# Substitutions in a minibinder for a YbaK/EbsC family protein

The target, a YbaK/EbsC family protein from Alphaproteobacteria: MTPEAVRKYLAEHAPDLELVELPEAHTTDYISREWKVLPAQVAKTLTLRVGGDAKIVVTCGDSRLDNRKVKDVLGGKGRMMPGPEASEITGHPVGGITPLCLARPLPVFFDVQLKRFDEVVTAACSTHAAIRIPPERFAELVDATWVDICSDP

The starting binder, 68 residues long: SEQAAILRRYIDRLRRWFEEIKASGEDKDGGMALNEIEVSLFHTLLFAHQSPEIAEEVRRFLAEIRAQ

Here is the predicted structure of the unmutated complex.
Amino acid sequence: MTPEAVRKYLAEHAPDLELVELPEAHTTDYISREWKVLPAQVAKTLTLRVGGDAKIVVTCGDSRLDNRKVKDVLGGKGRMMPGPEASEITGHPVGGITPLCLARPLPVFFDVQLKRFDEVVTAACSTHAAIRIPPERFAELVDATWVDICSDP
Amino acid sequence: SEQAAILRRYIDRLRRWFEEIKASGEDKDGGMALNEIEVSLFHTLLFAHQSPEIAEEVRRFLAEIRAQ
């Protein structure tokens, strides 16, 4: 899965959303200057094994999963997949994993703390591609279930 | 800059978390906390174009985590 494939998906399903390709680390201050986005506003995508089942969990950049809530909400003790396993299951490169355009249907869960932001930023199958999107629209687009699964701030 | 300071504080928090895991021993949940730190670091690269020094630090930190 590539940023171009995500751009095609957006053109069909959410044409008002723009995938932005970011320069290499040494060139411009685009996200911080243009979008004024904090690390907390990154919607990070975590790929868990719970029992034998793969589950996608999306949380704020400054949140940490709470193991007890994971057990209670997802039905068992969670194990986060190592990068190669997560890449295989999602069809996305390590560092660019997103709930968008998954290679197979997987259950998707969004942590409720995401709602504190008007917009979040998510990776788009690359460390050099991002989408800015309201969190409730993001959850709707990927058919996510809202959960309370992270440690309190 | 202000954004660079925010990003550096965030990375310092992740470093502190990593050191806590190392000091307490192995991550019992199959490295769940280490992997969450790794994912968090990948996302900082979306911002790291602001500071080549920070981008290089993030890449080195990722390598340390993967060596565990």

Every structure and outcome here is computed, and none rests on a measurement.

The binder lays its second helix across target strand residues Lys44 and Leu46. One end of this helix meets the target loops bearing Arg64, Leu65 and Met80, and the other reaches target Leu22 and Val37. The binder's first helix runs alongside, over target Leu38 and Pro39. The starting design serves as the first lead.

## E36K + V39A + A48V + Q50E

Binder Glu36, on the second helix, forms a salt bridge with target Lys44 and a hydrogen bond to the backbone of target Leu65. Binder Val39, Ala48 and Gln50 meet target Leu46, Ala25 (faintly) and Asp29, respectively.

Compared with the current lead, these substitutions are predicted to reduce affinity greatly. No reliable binding mode emerges. A lysine facing target Lys44 plausibly turns attraction into repulsion.

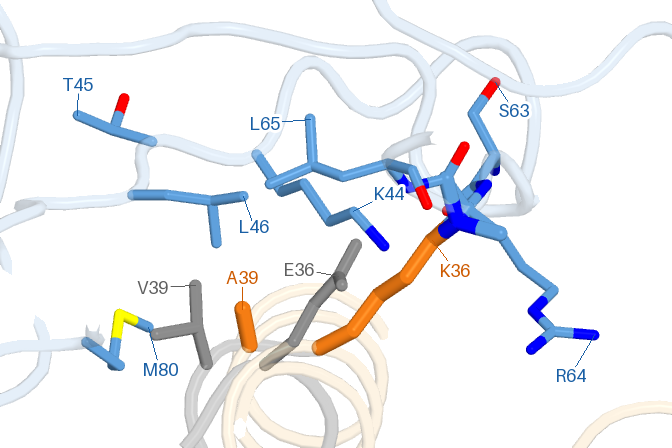
E36K + V39A near target Lys44 and Leu46, with old side chains gray, new ones orange and target residues blue. Only one of the repeated predictions is pictured each time, with dashes for its possible hydrogen bonds; some don't hold up in repeat predictions, and the text doesn't count them.

## L7Q + E36K + V39D + A48R

Binder Leu7 and Ala48 graze target Pro39 and Ala25, while binder Glu36 and Val39 both rest against target Leu46.

This variant is expected to bind far more weakly than the current lead. Its placement is uncertain. Besides reversing the charge at position 36, it puts a carboxylate where valine met a leucine, which is probably costly.

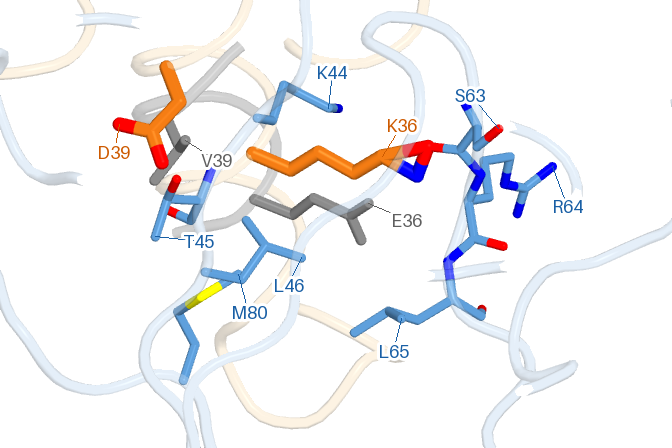
E36K + V39D near target Lys44, Leu46 and Leu65.

## R13I + E36L

Binder Arg13, on the first helix, brushes target Asp62 and Arg64, and binder Glu36 pairs with target Lys44.

Carrying these substitutions, the binder is expected to attach much less firmly than the current lead. No dependable complex results. Leucine can pack but offers neither charge nor side-chain hydrogen bonding, suggesting that packing alone is insufficient here.

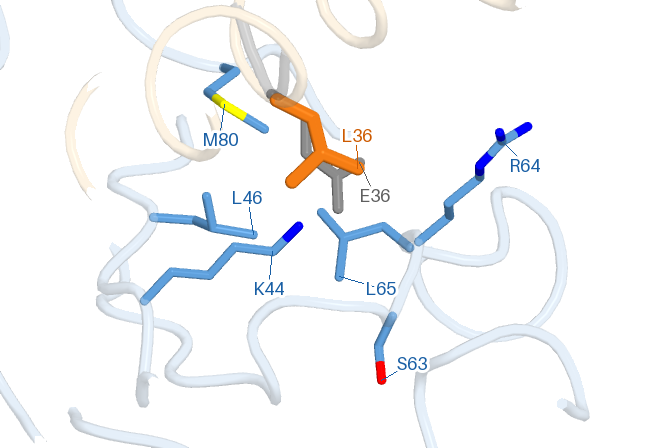
E36L, overlaid on the earlier design's pose, near target Lys44 and Leu65.

## R13E + Q50N

Binder Arg13 has only a glancing hold on the target, and binder Gln50, in the loop after the second helix, lies against target Asp29.

Relative to the current lead, the pair is predicted to make a roughly equivalent binder. The new Glu13 grazes target Arg64, and the new Asn50 grazes target Ala25 and Thr28. Neither original side chain seems essential.

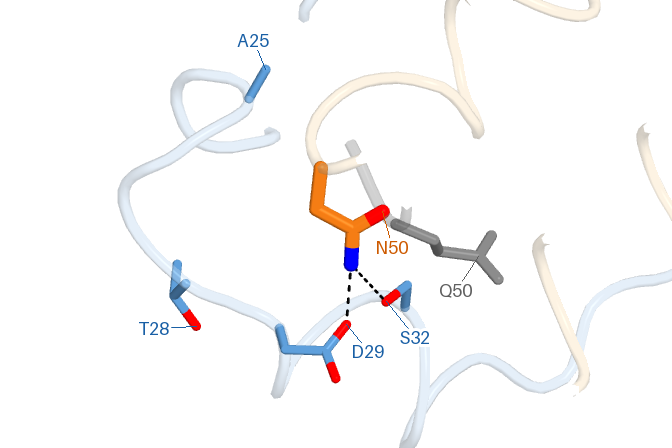
Q50N near target Ala25, Thr28 and Asp29.

## Y10F + D29G + M32Q + E36Y

Binder Tyr10 hydrogen-bonds to the backbone of target Gly61. Binder Asp29 and Glu36 pair with target Lys77 and Lys44, and binder Met32 lies against target Leu65 and Met80.

Against the current lead, predicted binding is far weaker. The variant has no well-defined position on the target. Removing both acids is a plausible cause, though the substitutions cannot be separated.

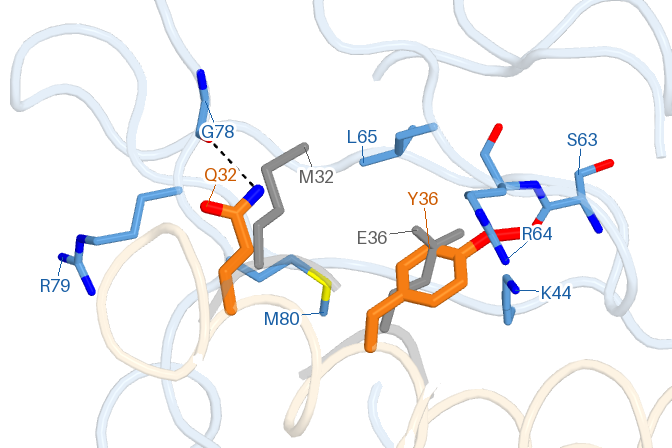
E36Y + M32Q near target Lys44, Leu65 and Met80.

## K28E + S40N + F42N + H49Y

Binder Lys28 has no steady partner. Binder Ser40 hydrogen-bonds to target Lys44, binder Phe42 covers target Val94 and Gly95, and binder His49 bonds to the target backbone at Thr28 and Tyr30.

Compared with the current lead, this set is predicted to enhance affinity, and it is carried forward. On the binder, Asn40 keeps the bond and adds packing against target Lys44, while Tyr49 settles on target Pro23. The new Glu28 and Asn42 make only faint contact. Better packing may outweigh the lost contacts, but no single substitution can be credited.

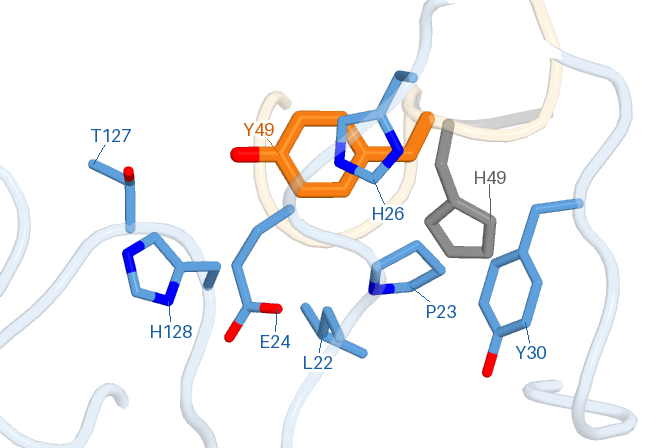
H49Y near target Leu22, Pro23 and Tyr30.

## Y10A + R13E + E36Q + F47Y

Binder Tyr10 rests on target Pro39, Gly61 and Asp62, the last also brushed by binder Arg13. Binder Glu36 pairs with target Lys44, and binder Phe47 meets target Val37 and Val42.

This variant is expected to bind much more weakly than the current lead. The binder shifts, and its Ala10 makes no steady contact. Its Gln36 keeps the bond to target Leu65 but loses the salt bridge. Since glutamine is nearly glutamate's shape, this hints that the charge itself matters.

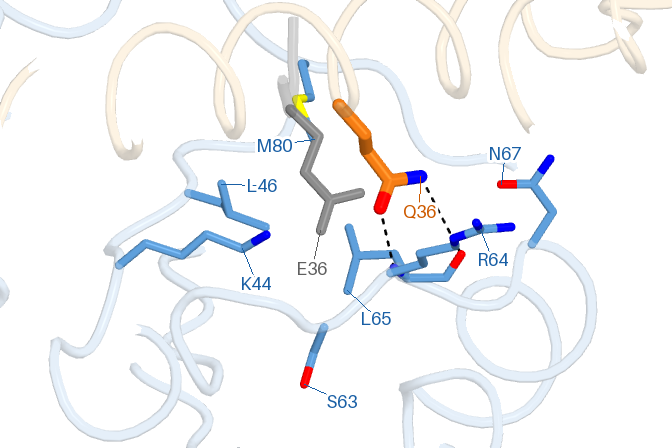
E36Q near target Lys44, Arg64 and Leu65.

## E28A + D29E + V39S + Y49K

Binder Glu28 grazes target Asn67, and binder Asp29 pairs with target Lys77. Binder Val39 sits on target Lys44 and Leu46, and binder Tyr49 on target Pro23.

With these substitutions, the binder is expected to attach far less firmly than the current lead. It cannot be placed reliably even with its Glu36 intact, perhaps because the valine and tyrosine supplied needed nonpolar surface.

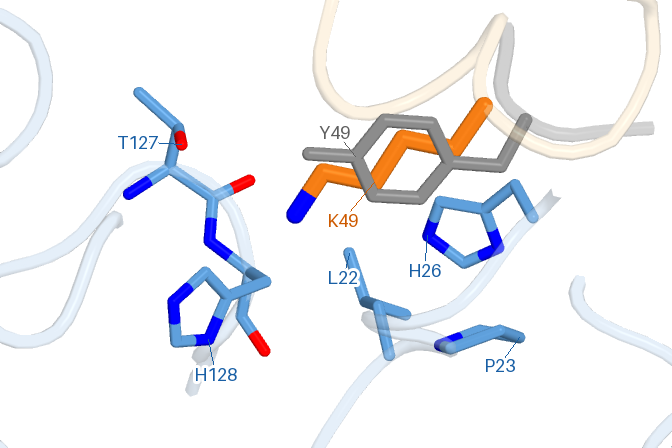
Y49K, overlaid on the earlier design's pose, near target Leu22 and Pro23.

## Y10F + D29E + M32Y + L46M

Binder Tyr10 bonds to the backbone of target Gly61, and binder Asp29 pairs with target Lys77. Binder Met32 touches target Arg79 and Met80, and binder Leu46 touches target Leu22.

Relative to the current lead, these substitutions make a better predicted binder, and all are kept. The new Tyr32 nestles among target Leu48, Leu65, Asn67, Val70 and Met80 and bonds to the backbone of target Gly78. A ring tipped with a hydroxyl plausibly suits this largely nonpolar patch with its polar edge. The other changes may contribute: binder Met46 adds target Thr127 and binder Glu29 retains the salt bridge, although binder Phe10 gives up its hydrogen bond.

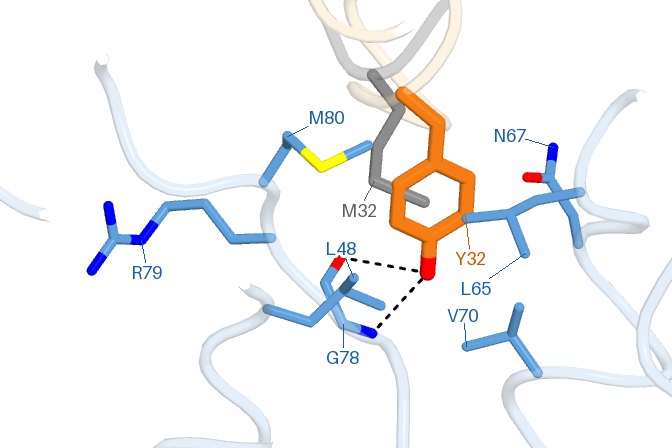
M32Y near target Leu48, Leu65, Val70 and Gly78.

## F10N + E29N + G30Y + F47I

Binder Phe10 meets target Pro39 and Asp62, binder Glu29 pairs with target Lys77, and binder Gly30 skims target Asn67 and Gly78. Binder Phe47 lies among target Leu22, Trp35, Val37 and Val121.

Compared with the current lead, this set is predicted to reduce affinity. The new Ile47 keeps only target Val37 from that cluster, turning to target Pro39 and Val42. On the binder, Asn10 retains target Pro39, Asn29 trades the salt bridge for a bond to target Asn67, and Tyr30 finds no partner. Lost aromatic packing may explain part of the decline.

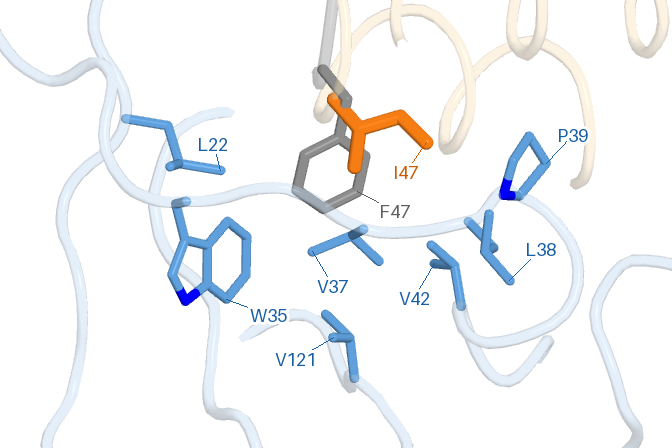
F47I near target Leu22, Trp35, Val37 and Val42.

## Q3L + Y32R

Binder Gln3 touches target Lys36 and bonds to the backbone of target Val37. Binder Tyr32 covers the patch around target Leu65.

This variant is predicted to show far weaker binding than the current lead. The new Arg32 hydrogen-bonds to target Asn67 and Gly78 but loses the ring's packing, and the new Leu3 only skims target Val37. Polar bonds seem a poor replacement for that packing, although Q3L may share the blame.

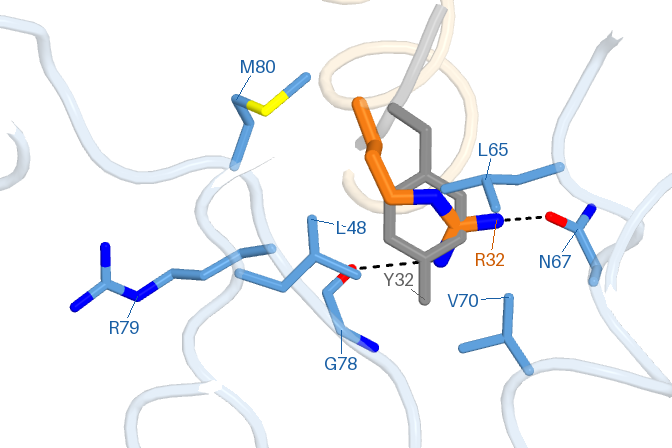
Y32R near target Leu65, Asn67 and Gly78.

## E29D + Y32M + E36Y + H43I

Binder Glu29 and Glu36 pair with target Lys77 and Lys44. Binder Tyr32 reaches target Leu48 and Val70, and binder His43 lies on target Val42 and Lys44.

So altered, the binder is expected to attach much less firmly than the current lead. No trustworthy arrangement emerges. Earlier leads carried Asp29 and Met32, so suspicion falls mainly on the two substitutions beside target Lys44.

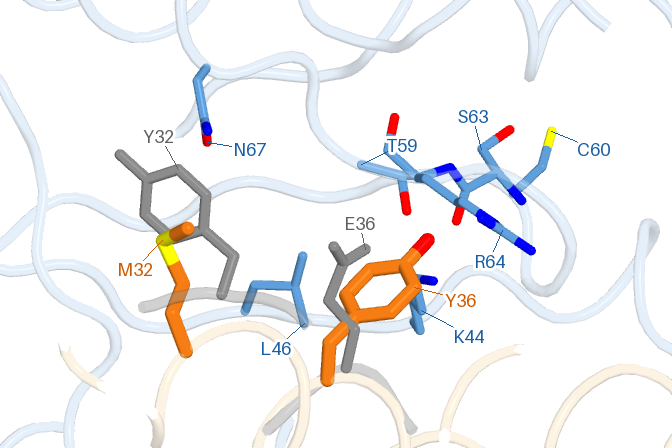
E36Y + Y32M, overlaid on the earlier design's pose, near target Lys44, Arg64 and Asn67.

## Y49W + Q50N

Binder Tyr49 rests on target Pro23, and binder Gln50 brushes target Glu34 and Trp35.

Relative to the current lead, this pair is predicted to give a comparable binder, and it is not adopted. The new Trp49 spreads over target Leu22, Pro23 and Ile31, while the new Asn50 has no steady partner. A larger ring apparently fits, but more contact need not mean a better design.

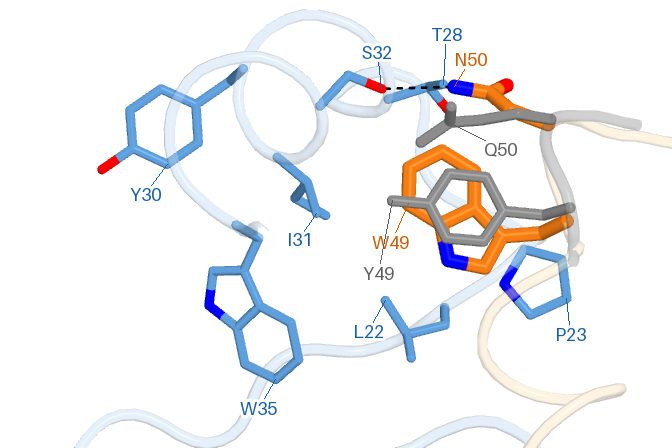
Y49W + Q50N near target Leu22, Pro23, Ile31 and Trp35.

## N35G + Q50R

Binder Asn35, on the second helix, leans on target Met80, while binder Gln50 scarcely reaches target Glu34 and Trp35.

Against the current lead, predicted binding is stronger, and both substitutions are carried forward. The new Arg50 bonds to the backbone of target Ser32 and lies against target Glu34, which binder Ser1 and Gln3 now also contact. The new Gly35 only grazes target Met80. A long, positive side chain may suit a loop bearing an acid, though neither substitution is tested alone.

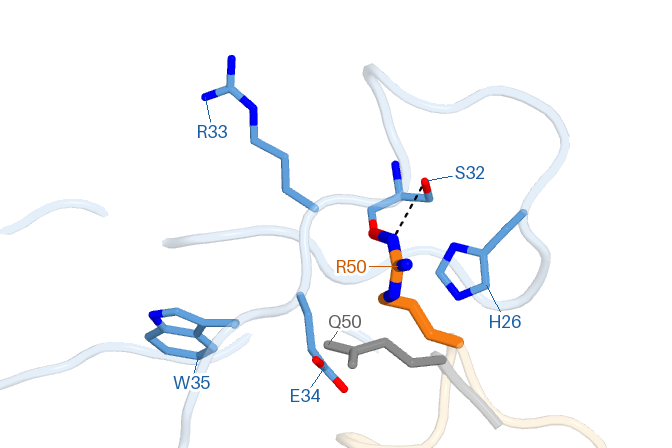
Q50R near target Ser32, Glu34 and Trp35.

## S1N + E2I + E36A + F47G

Binder Ser1 bonds to target Glu34, and binder Glu2 and Glu36 pair with target Lys36 and Lys44. Binder Phe47 occupies the cluster around target Trp35.

Compared with the current lead, these substitutions are predicted to reduce affinity sharply. The binding mode is unresolved, probably because salt bridges and a well-packed ring disappear together.

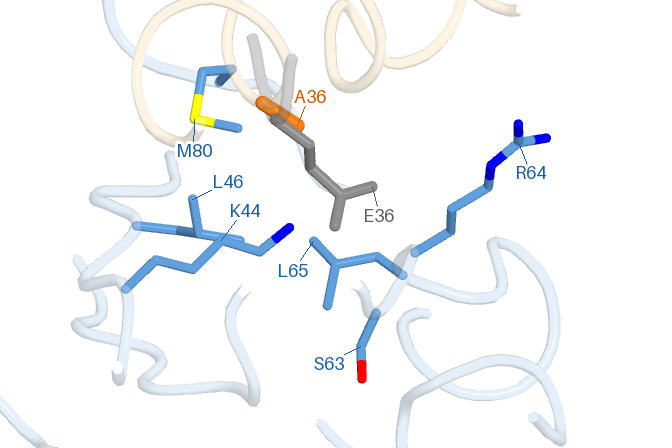
E36A near target Lys44, Leu46 and Leu65.

## I6E + M46L + Y49H + R50Q

Binder Ile6 covers target Leu38 and Pro39, and binder Met46 meets target Leu22 and Thr127. Binder Tyr49 lies on target Leu22 and Pro23, and binder Arg50 on target Glu34.

This variant is expected to bind more weakly than the current lead. On the binder, Leu46 keeps the same partners and Gln50 bonds to target Ser32, but Glu6 loses target Pro39 and His49 makes only glancing contacts. Thinner packing is a likely cause, along with loosened ties at the binder's N-terminus.

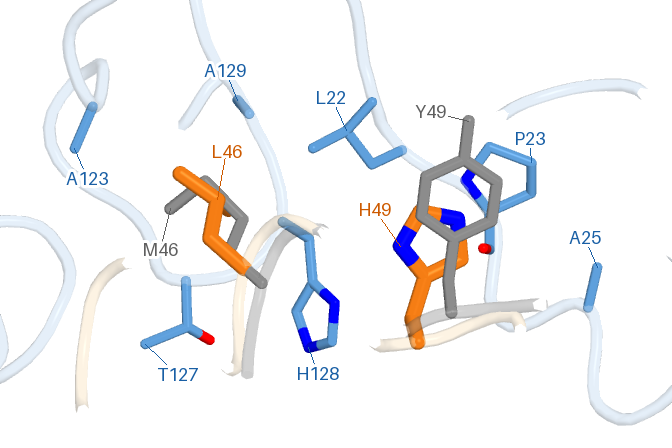
Y49H + M46L near target Leu22, Pro23 and Thr127.

## I6V + E20S + N40Q + Y49H

Binder Ile6 touches target Leu38 and Pro39, and binder Glu20 pairs with target Arg64. Binder Asn40 and Tyr49 bond to the target backbone at Gly61 and Trp35, respectively.

Carrying this set, the binder is expected to attach far less firmly than the current lead. Its Gln40 adds a bond to target Ser63, but its Val6 loses target Leu38, its Ser20 loses the salt bridge, and its His49 keeps only target Pro23. N-terminal contacts again fall away. These losses plausibly add up to more than the gain.

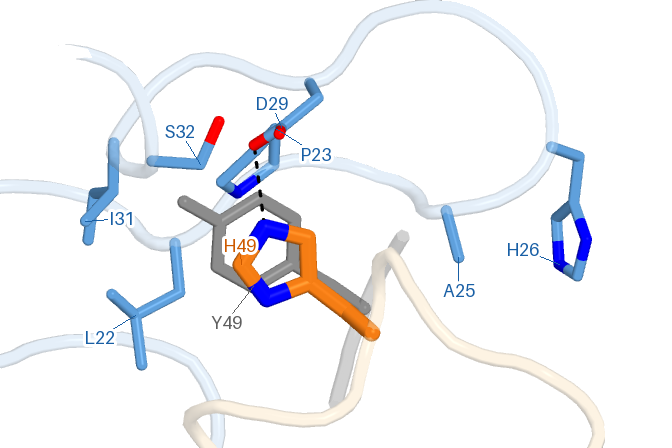
Y49H near target Leu22, Pro23 and Ile31.

## F10T + Y49L

Binder Phe10 and Tyr49 each lie against a target proline, Pro39 and Pro23 respectively.

Relative to the current lead, the pair makes a poorer predicted binder. The new Thr10 hardly reaches its proline, the new Leu49 moves to target Glu24 and His128, and N-terminal contacts are lost. Aromatic rings often stack well on proline, which may be what this variant lacks.

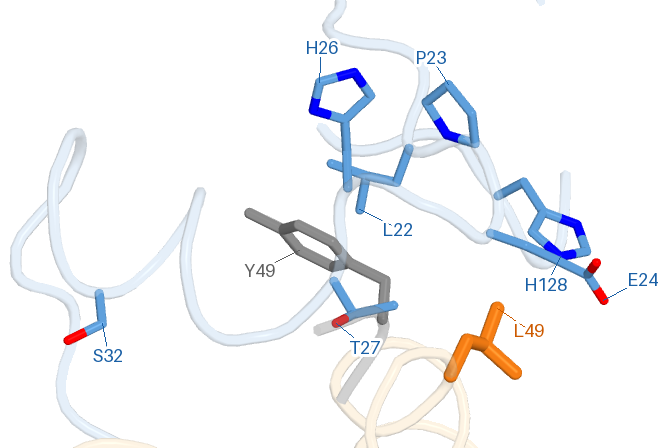
Y49L near target Pro23, Glu24 and His128.

## I11V + Q68N

Neither binder Ile11, on the first helix, nor the binder's C-terminal Gln68 steadily contacts the target.

Against the current lead, predicted binding is about equivalent, and the lead stands. The replacements also make no steady contact, consistent with conservative changes outside the interface.

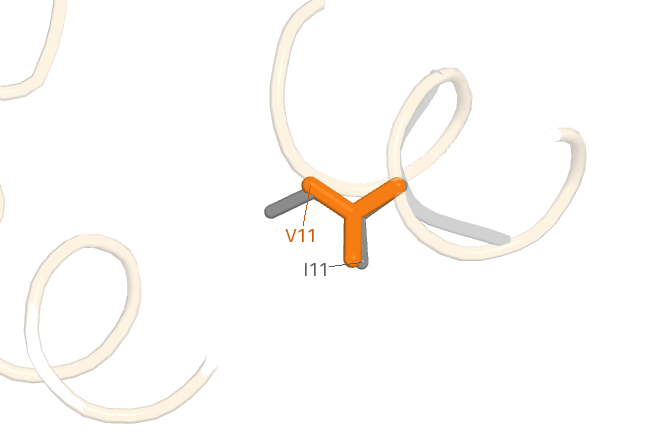
I11V, with no target residue close enough to be drawn.

## What the target wants from a binder

The best design overall is the N35G + Q50R variant, predicted to bind far better than the start. Altogether it carries Y10F + K28E + D29E + M32Y + N35G + S40N + F42N + L46M + H49Y + Q50R.

Its sequence: SEQAAILRRFIDRLRRWFEEIKASGEDEEGGYALGEIEVNLNHTLMFAYRSPEIAEEVRRFLAEIRAQ

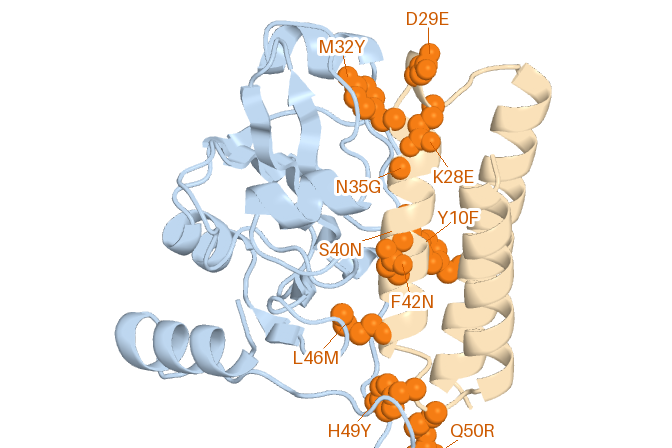
The final complex, with the target pale blue, the binder pale orange and side chains that differ from the start as orange spheres.

Because the substitutions come in groups, preferences at single positions are inferences. The predictions most consistently favor glutamate at binder position 36, pairing with target Lys44 and bonding to the backbone of target Leu65. Every variant that replaces it fares far worse.

Around that anchor, they favor aromatic binder residues: Tyr32 in the patch at target Leu48 and Leu65, Phe47 in the cluster at target Trp35, tyrosine or tryptophan at position 49 against target Pro23, and phenylalanine or tyrosine at position 10 against target Pro39. Nonpolar binder Ile6 and Val39 appear to support this packing. At the rim, the predictions favor binder Arg50 beside target Glu34, and binder Glu2 and Glu20 opposite target Lys36 and Arg64.

The binder changes they disfavor are removing or reversing the charge at position 36, putting arginine at 32, making 39 smaller or polar, and trading the aromatic side chains for smaller or nonaromatic ones.